Engineer: A methionine lies at the centre of a largely helical site on the DUF86 domain-containing protein from Weissella confusa. That protein is the target for an 87-residue minibinder with three helices.

Target sequence: MGEKLTNRPALSLILQYIDEANRTGEEARNDFAVFVQTATYYNSISMNIMTIGELVAQLSTNLKNLYTDIPWKQIIGMRNYFAHGYRVMTPADIWETYKSDLPALATVVNRILEETDAELLDAIADGRTHA

Starting binder: MSKKKKKKKKNKNIEEFLDEYSEFLDEFEEFFNEQIKETIPDKKRRKEWKKSFKKQKKKMAKQYKELLELAFDDDEEGLKEFFKRRR

Analyst: Every structure and every shift in binding here is computed, not measured. Each trial is compared with the reference, meaning the best design so far.

Engineer: The first trial puts methionine in place of the binder's Phe32 and leucine in place of Gln56. Both touch target Asn43, and Gln56 also meets Ser44 and that central methionine, Met47. Better, worse or tie?

Analyst: Worse, by prediction. The variant cannot be placed reliably on the target, so no contacts explain the loss. The starting design remains the reference.

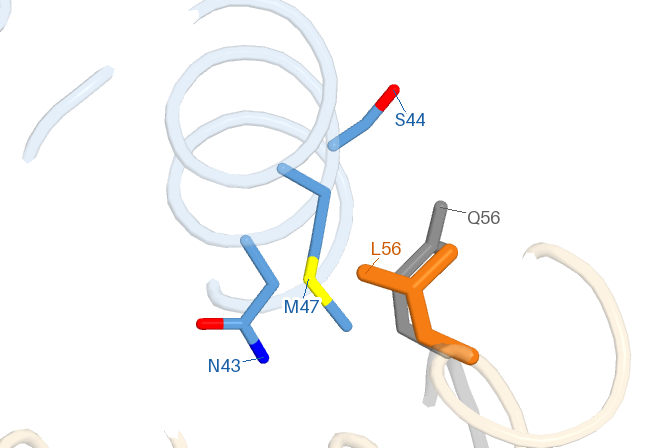
Leucine in place of Gln56, with the old side chain gray, the new one orange, and target Asn43, Ser44 and Met47 blue. Dashes in these pictures mark polar contacts in a single prediction; some don't hold up in repeat predictions, and the text doesn't count them.

Engineer: Take tyrosine in place of Asn13, valine in place of Trp49 and valine in place of Lys57. Asn13 meets target Glu3, Trp49 covers target Thr38, Ala39 and Tyr42, and Lys57 grazes target Met47. Is affinity intact?

Analyst: No, predicted affinity drops, and the binding arrangement is uncertain. Losing the broad tryptophan ring is a plausible cause, but the edits are not separated.

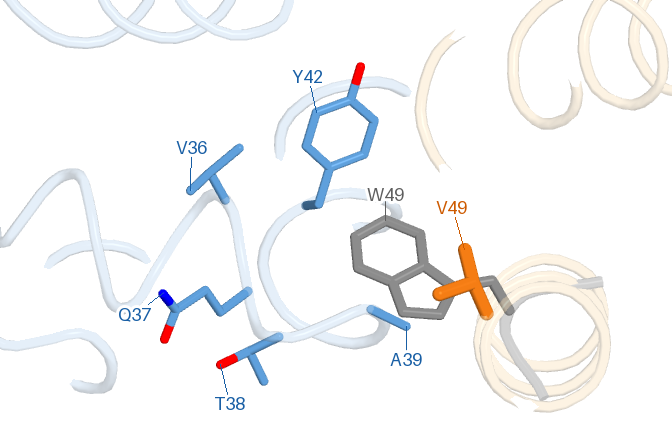
Valine in place of Trp49, overlaid on the earlier pose beside target Thr38, Ala39 and Tyr42.

Engineer: What about methionine in place of Phe24 and aspartate in place of Glu27, both in helix 1? Phe24 rests against target Met50, Arg79 and Ala83, while Glu27 just reaches Ala83. Worth it?

Analyst: Probably, yes. A gain in binding is predicted, and both edits enter the reference. The binder shifts, with Met24 against target Met50 and Asp27 against target Tyr86. A flexible chain may settle here more easily than a rigid ring, though either edit could be responsible.

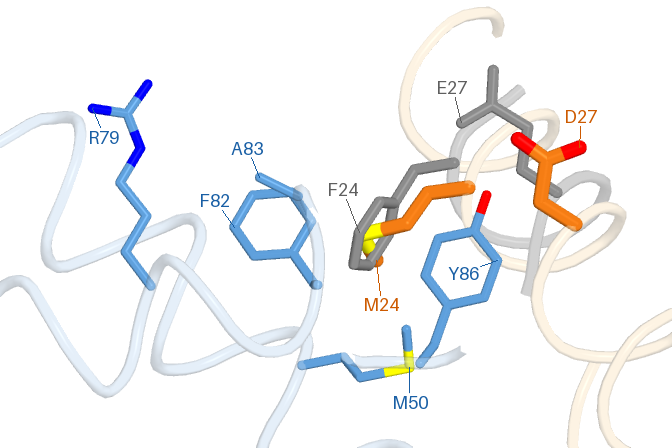
Methionine in place of Phe24 and aspartate in place of Glu27, near target Met50, Arg79, Ala83 and Tyr86.

Engineer: Evaluate histidine in place of Phe17, which now lies against target Met1 and Gln58.

Analyst: Computed affinity increases, and the edit is kept. His17 forms a hydrogen bond to the backbone of target Glu3. Phenylalanine's side chain cannot do that, so a polar ring probably suits this loop better.

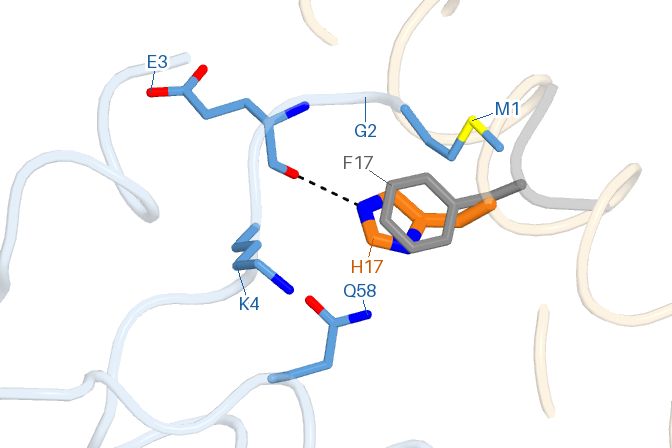
Histidine in place of Phe17, beside target Met1, Glu3, Lys4 and Gln58.

Engineer: Next is lysine in place of the binder's Glu20, with aspartate in place of Ser52. The glutamate sits near target Glu54, and the serine, in helix 2, brushes target Ala39, Thr40 and Asn43. Better, worse or tie?

Analyst: Better in the prediction, so both carry forward. Lys20 makes a salt bridge with target Glu54, although it is also near the positive Arg79. Asp52 hydrogen-bonds to target Thr40 and Asn43. Turning repulsion into attraction and adding polar bonds could each help.

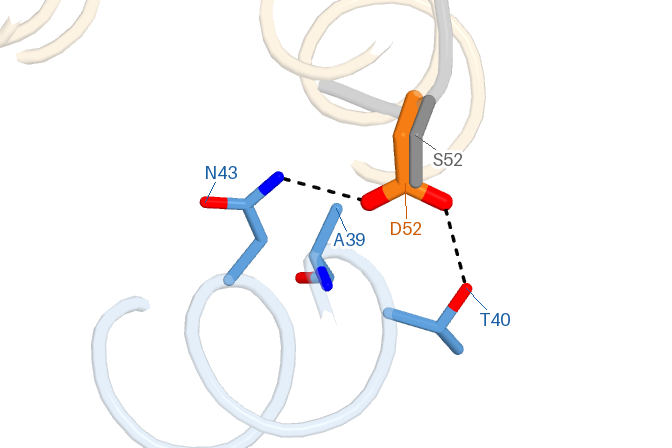
Aspartate in place of Ser52, with target Ala39, Thr40 and Asn43.

Engineer: Consider glutamine in place of Glu16, glutamine in place of Met24 and asparagine in place of Trp49. On the target, Glu16 touches Met1 and Gly2, Met24 now reaches Met50, Glu54, Arg79 and Ala83, and Trp49 spans Gln37 to Ala39 and Tyr42. Does affinity hold?

Analyst: No, modelled affinity drops sharply. The binder's Gln16 keeps a hydrogen bond to the target's Gly2 backbone, but Gln24 retains only Met50, and Asn49 scarcely reaches Ala39. The likely cost is lost hydrophobic packing at position 24, 49 or both.

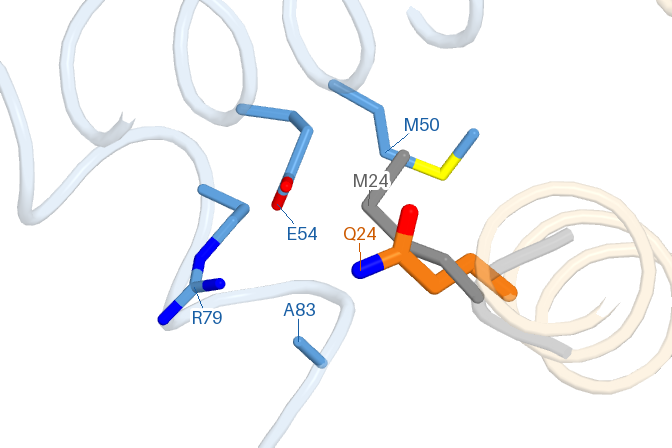
Glutamine in place of Met24, among target Met50, Glu54, Arg79 and Ala83.

Engineer: How about phenylalanine in place of Met24 and serine in place of Asp52? Those restore the starting residues where the reference touches target Met50 and its neighbours and bonds to Thr40 and Asn43. Worth doing?

Analyst: Probably not; binding is predicted to fall a long way. Phe24 touches only target Met50, and Ser52 bonds only to target Asn43. Both patches thin out, and either could account for the fall.

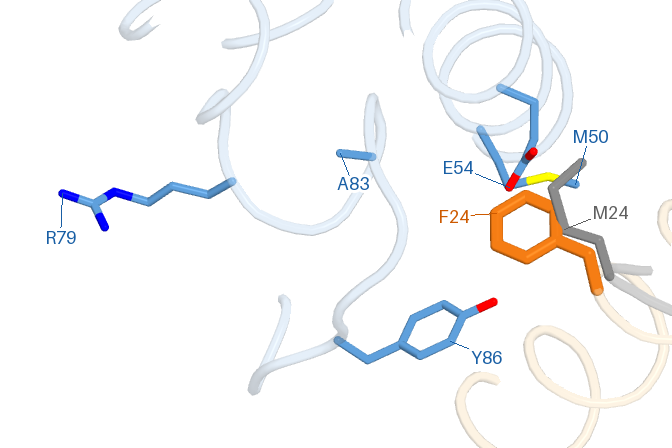
Phenylalanine in place of Met24, near target Met50, Glu54, Arg79 and Ala83.

Engineer: Assess tyrosine in place of Lys20 with aspartate in place of Phe28. Lys20 pairs with target Glu54, and Phe28 nestles among target Ser46, Met47, Met50 and Phe82.

Analyst: Predicted affinity decreases greatly, with no dependable model of the complex. Burying a carboxylate in that greasy patch is probably costly, but tyrosine also cannot make the salt bridge.

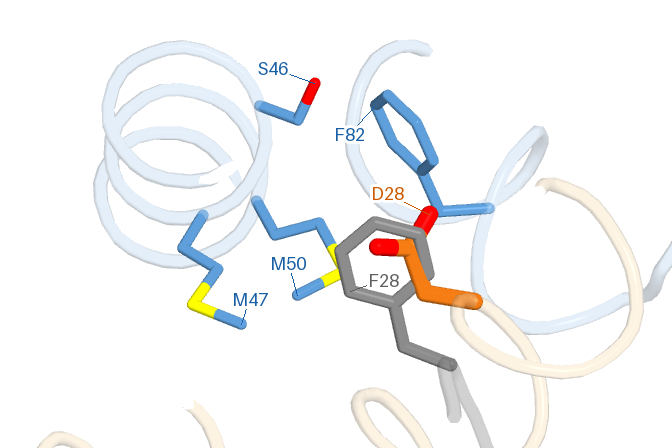
Aspartate in place of Phe28, with target Ser46, Met47, Met50 and Phe82.

Engineer: Now threonine in place of Tyr21 and aspartate in place of Glu76. Tyr21 leans on target Thr51 and hydrogen-bonds to it, while Glu76, in helix 3, pairs with target Arg8. Better, worse or tie?

Analyst: Far worse, as computed. Asp76 keeps the salt bridge, whereas Thr21 has no consistent contact with the target. That points to the lost reach of tyrosine, without isolating it.

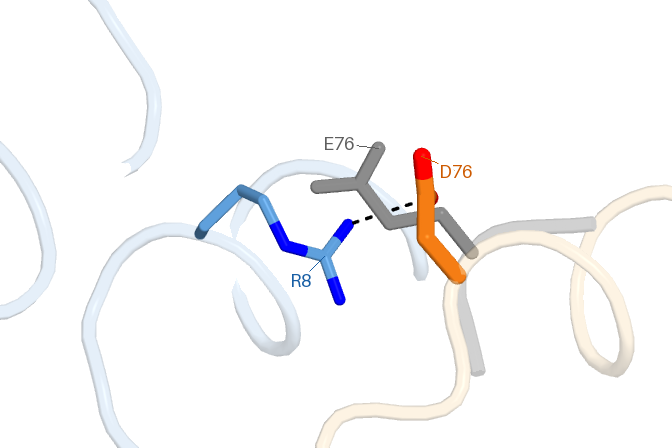
Aspartate in place of Glu76, beside target Arg8.

Engineer: Suppose threonine goes in place of His17, and glutamate in place of Gln63. His17 engages target Glu3 and Lys4, and Gln63 skims target Tyr17. Is affinity preserved?

Analyst: No, it is expected to drop steeply. Thr17 only grazes target Gln58, Glu63 finds no stable partner, and the binder's Glu16 loses its bond to target Gly2. Threonine may be too short to hold the loop, though the added charge could also matter.

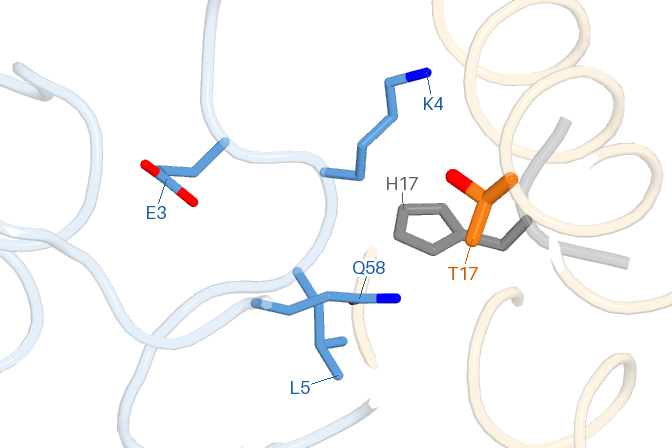
Threonine in place of His17, near target Glu3, Lys4, Leu5 and Gln58.

Engineer: Tyr21 bonds to target Thr51, and Phe31 lies over target Gly85. Is serine in place of Tyr21, with histidine in place of Phe31, worth it?

Analyst: Probably not; a large loss of binding is predicted, and the pose is too uncertain to read. Shortening Tyr21 again accompanies a heavy loss, which suggests its ring matters, but again a second edit comes with it.

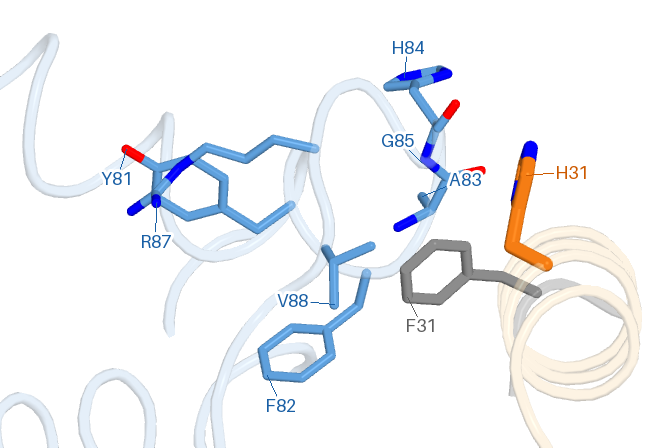
Histidine in place of Phe31, overlaid on the earlier pose near target Phe82, Gly85 and Val88.

Engineer: Evaluate alanine in place of Lys57, which only brushes target Met47.

Analyst: No discernible effect on predicted affinity, so the reference stands. Ala57 is just as marginal a contact. This hints that the earlier loss with valine here owes more to the accompanying edits at Asn13 or Trp49.

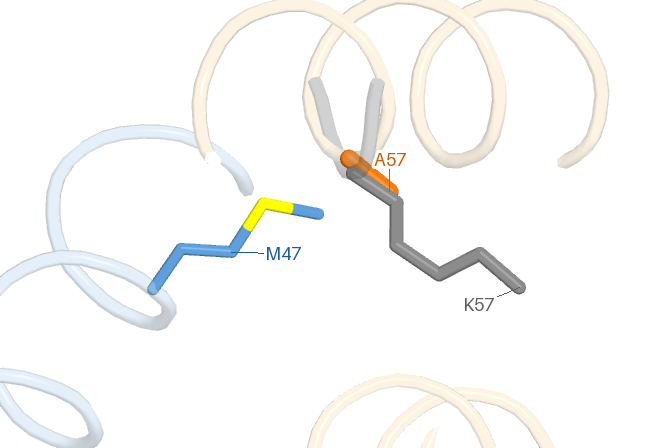
Alanine in place of Lys57, beside target Met47.

Engineer: Try tyrosine in place of His17 with serine in place of Asp52. The histidine holds target Glu3 and Lys4, and the aspartate holds target Ala39, Thr40 and Asn43. Better, worse or tie?

Analyst: A predicted tie, and neither edit is kept. The new tyrosine meets target Lys4, Leu5 and Gln58 and bonds to the Leu5 backbone, while Ser52 makes only faint contact. A gain may offset a loss, or both edits may matter little.

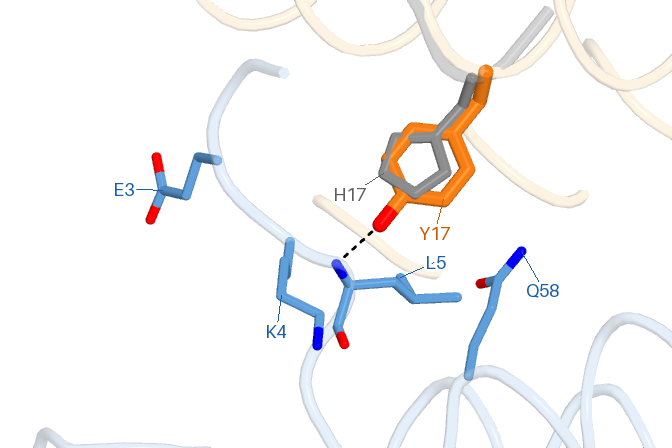
Tyrosine in place of His17, with target Glu3, Lys4, Leu5 and Gln58.

Engineer: Phe72, in helix 2, rests on target Leu5. Does leucine in place of Phe72 leave affinity intact?

Analyst: Yes, modelled affinity is intact, though the reference keeps phenylalanine. Leu72 hardly reaches Leu5, while the binder's Ala71 picks up target Pro9 and Leu13. The ring seems dispensable, perhaps because nearby packing compensates.

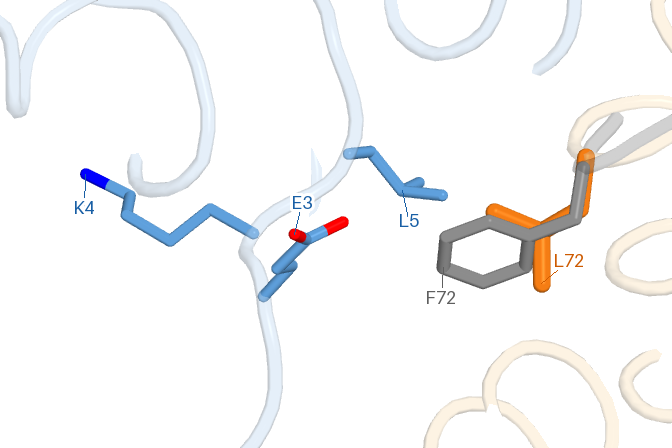
Leucine in place of Phe72, near target Glu3, Lys4 and Leu5.

Engineer: And histidine in place of Gln56, which now sits against target Met47. Worth it?

Analyst: Not for binding; no change is expected, and glutamine stays. His56 touches target Ser44 and Met47, so another polar side chain of similar reach apparently does the same job.

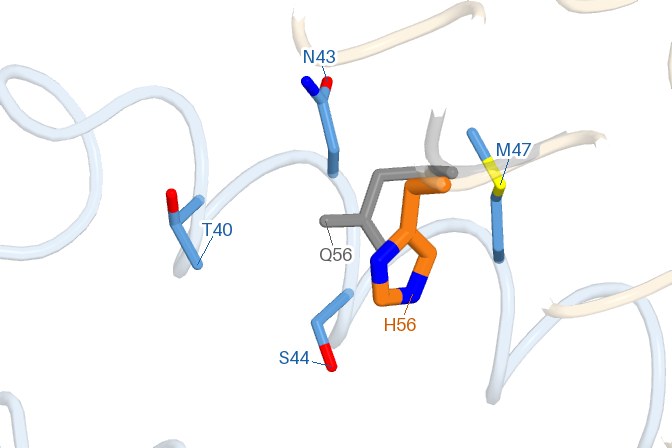
Histidine in place of Gln56, beside target Thr40, Asn43, Ser44 and Met47.

Engineer: Assess serine in place of Leu18, phenylalanine in place of Met60 and alanine in place of Leu67. Leu18 has no lasting target contact, Met60 touches target Tyr17 and Met47, and Leu67 touches target Leu13 and Tyr17.

Analyst: Predicted affinity increases, and all three edits are kept. Phe60 retains target Tyr17 and Met47 and adds Ser44 and Asn48. Ser18 stays out of contact, and Ala67 only grazes target Leu13, which the binder's Leu79 now meets. The ring plausibly fills the space between target helices better, though no variant isolates it.

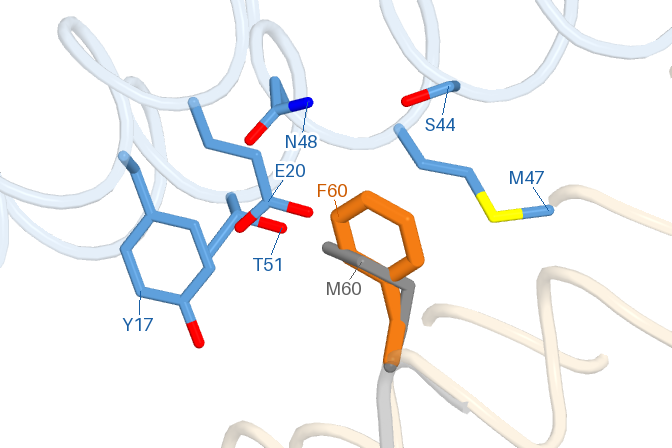
Phenylalanine in place of Met60, among target Tyr17, Ser44, Met47 and Asn48.

Engineer: Which design is best overall?

Analyst: That one, which is predicted to bind far better than the start. It carries His17, Ser18, Lys20, Met24, Asp27, Asp52, Phe60 and Ala67.

Final binder: MSKKKKKKKKNKNIEEHSDKYSEMLDDFEEFFNEQIKETIPDKKRRKEWKKDFKKQKKKFAKQYKEALELAFDDDEEGLKEFFKRRR

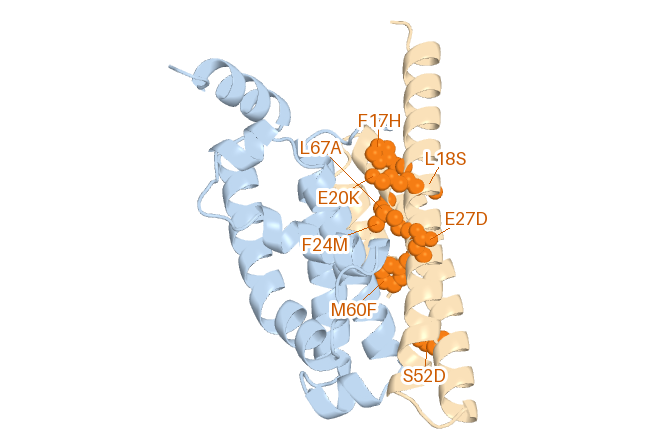
The final complex, with the target pale blue, the binder pale orange and side chains that differ from the start as orange spheres.

Engineer: What does this target want from a binder?

Analyst: The predictions favor a hydrophobic centre over target Met47, Met50 and Thr51, built from flexible Met24 and aromatic Tyr21, Phe28 and Phe60, with the binder's broad Trp49 against target Tyr42. Around it they favor matched polar groups: a ring at binder position 17 that can hydrogen-bond to the target's loop backbone, a positive charge at 20 facing target Glu54, and perhaps aspartate at 52 for target Thr40 and Asn43. Only the gain from His17 is isolated, so the rest is inferred from grouped edits.

Binder positions 56, 57 and 72 each tolerate the single edit tried there. The predictions disfavor designs that shorten the side chains at 17, 21 or 49, put a charge at 28, or replace Met24 with a polar chain or a rigid ring.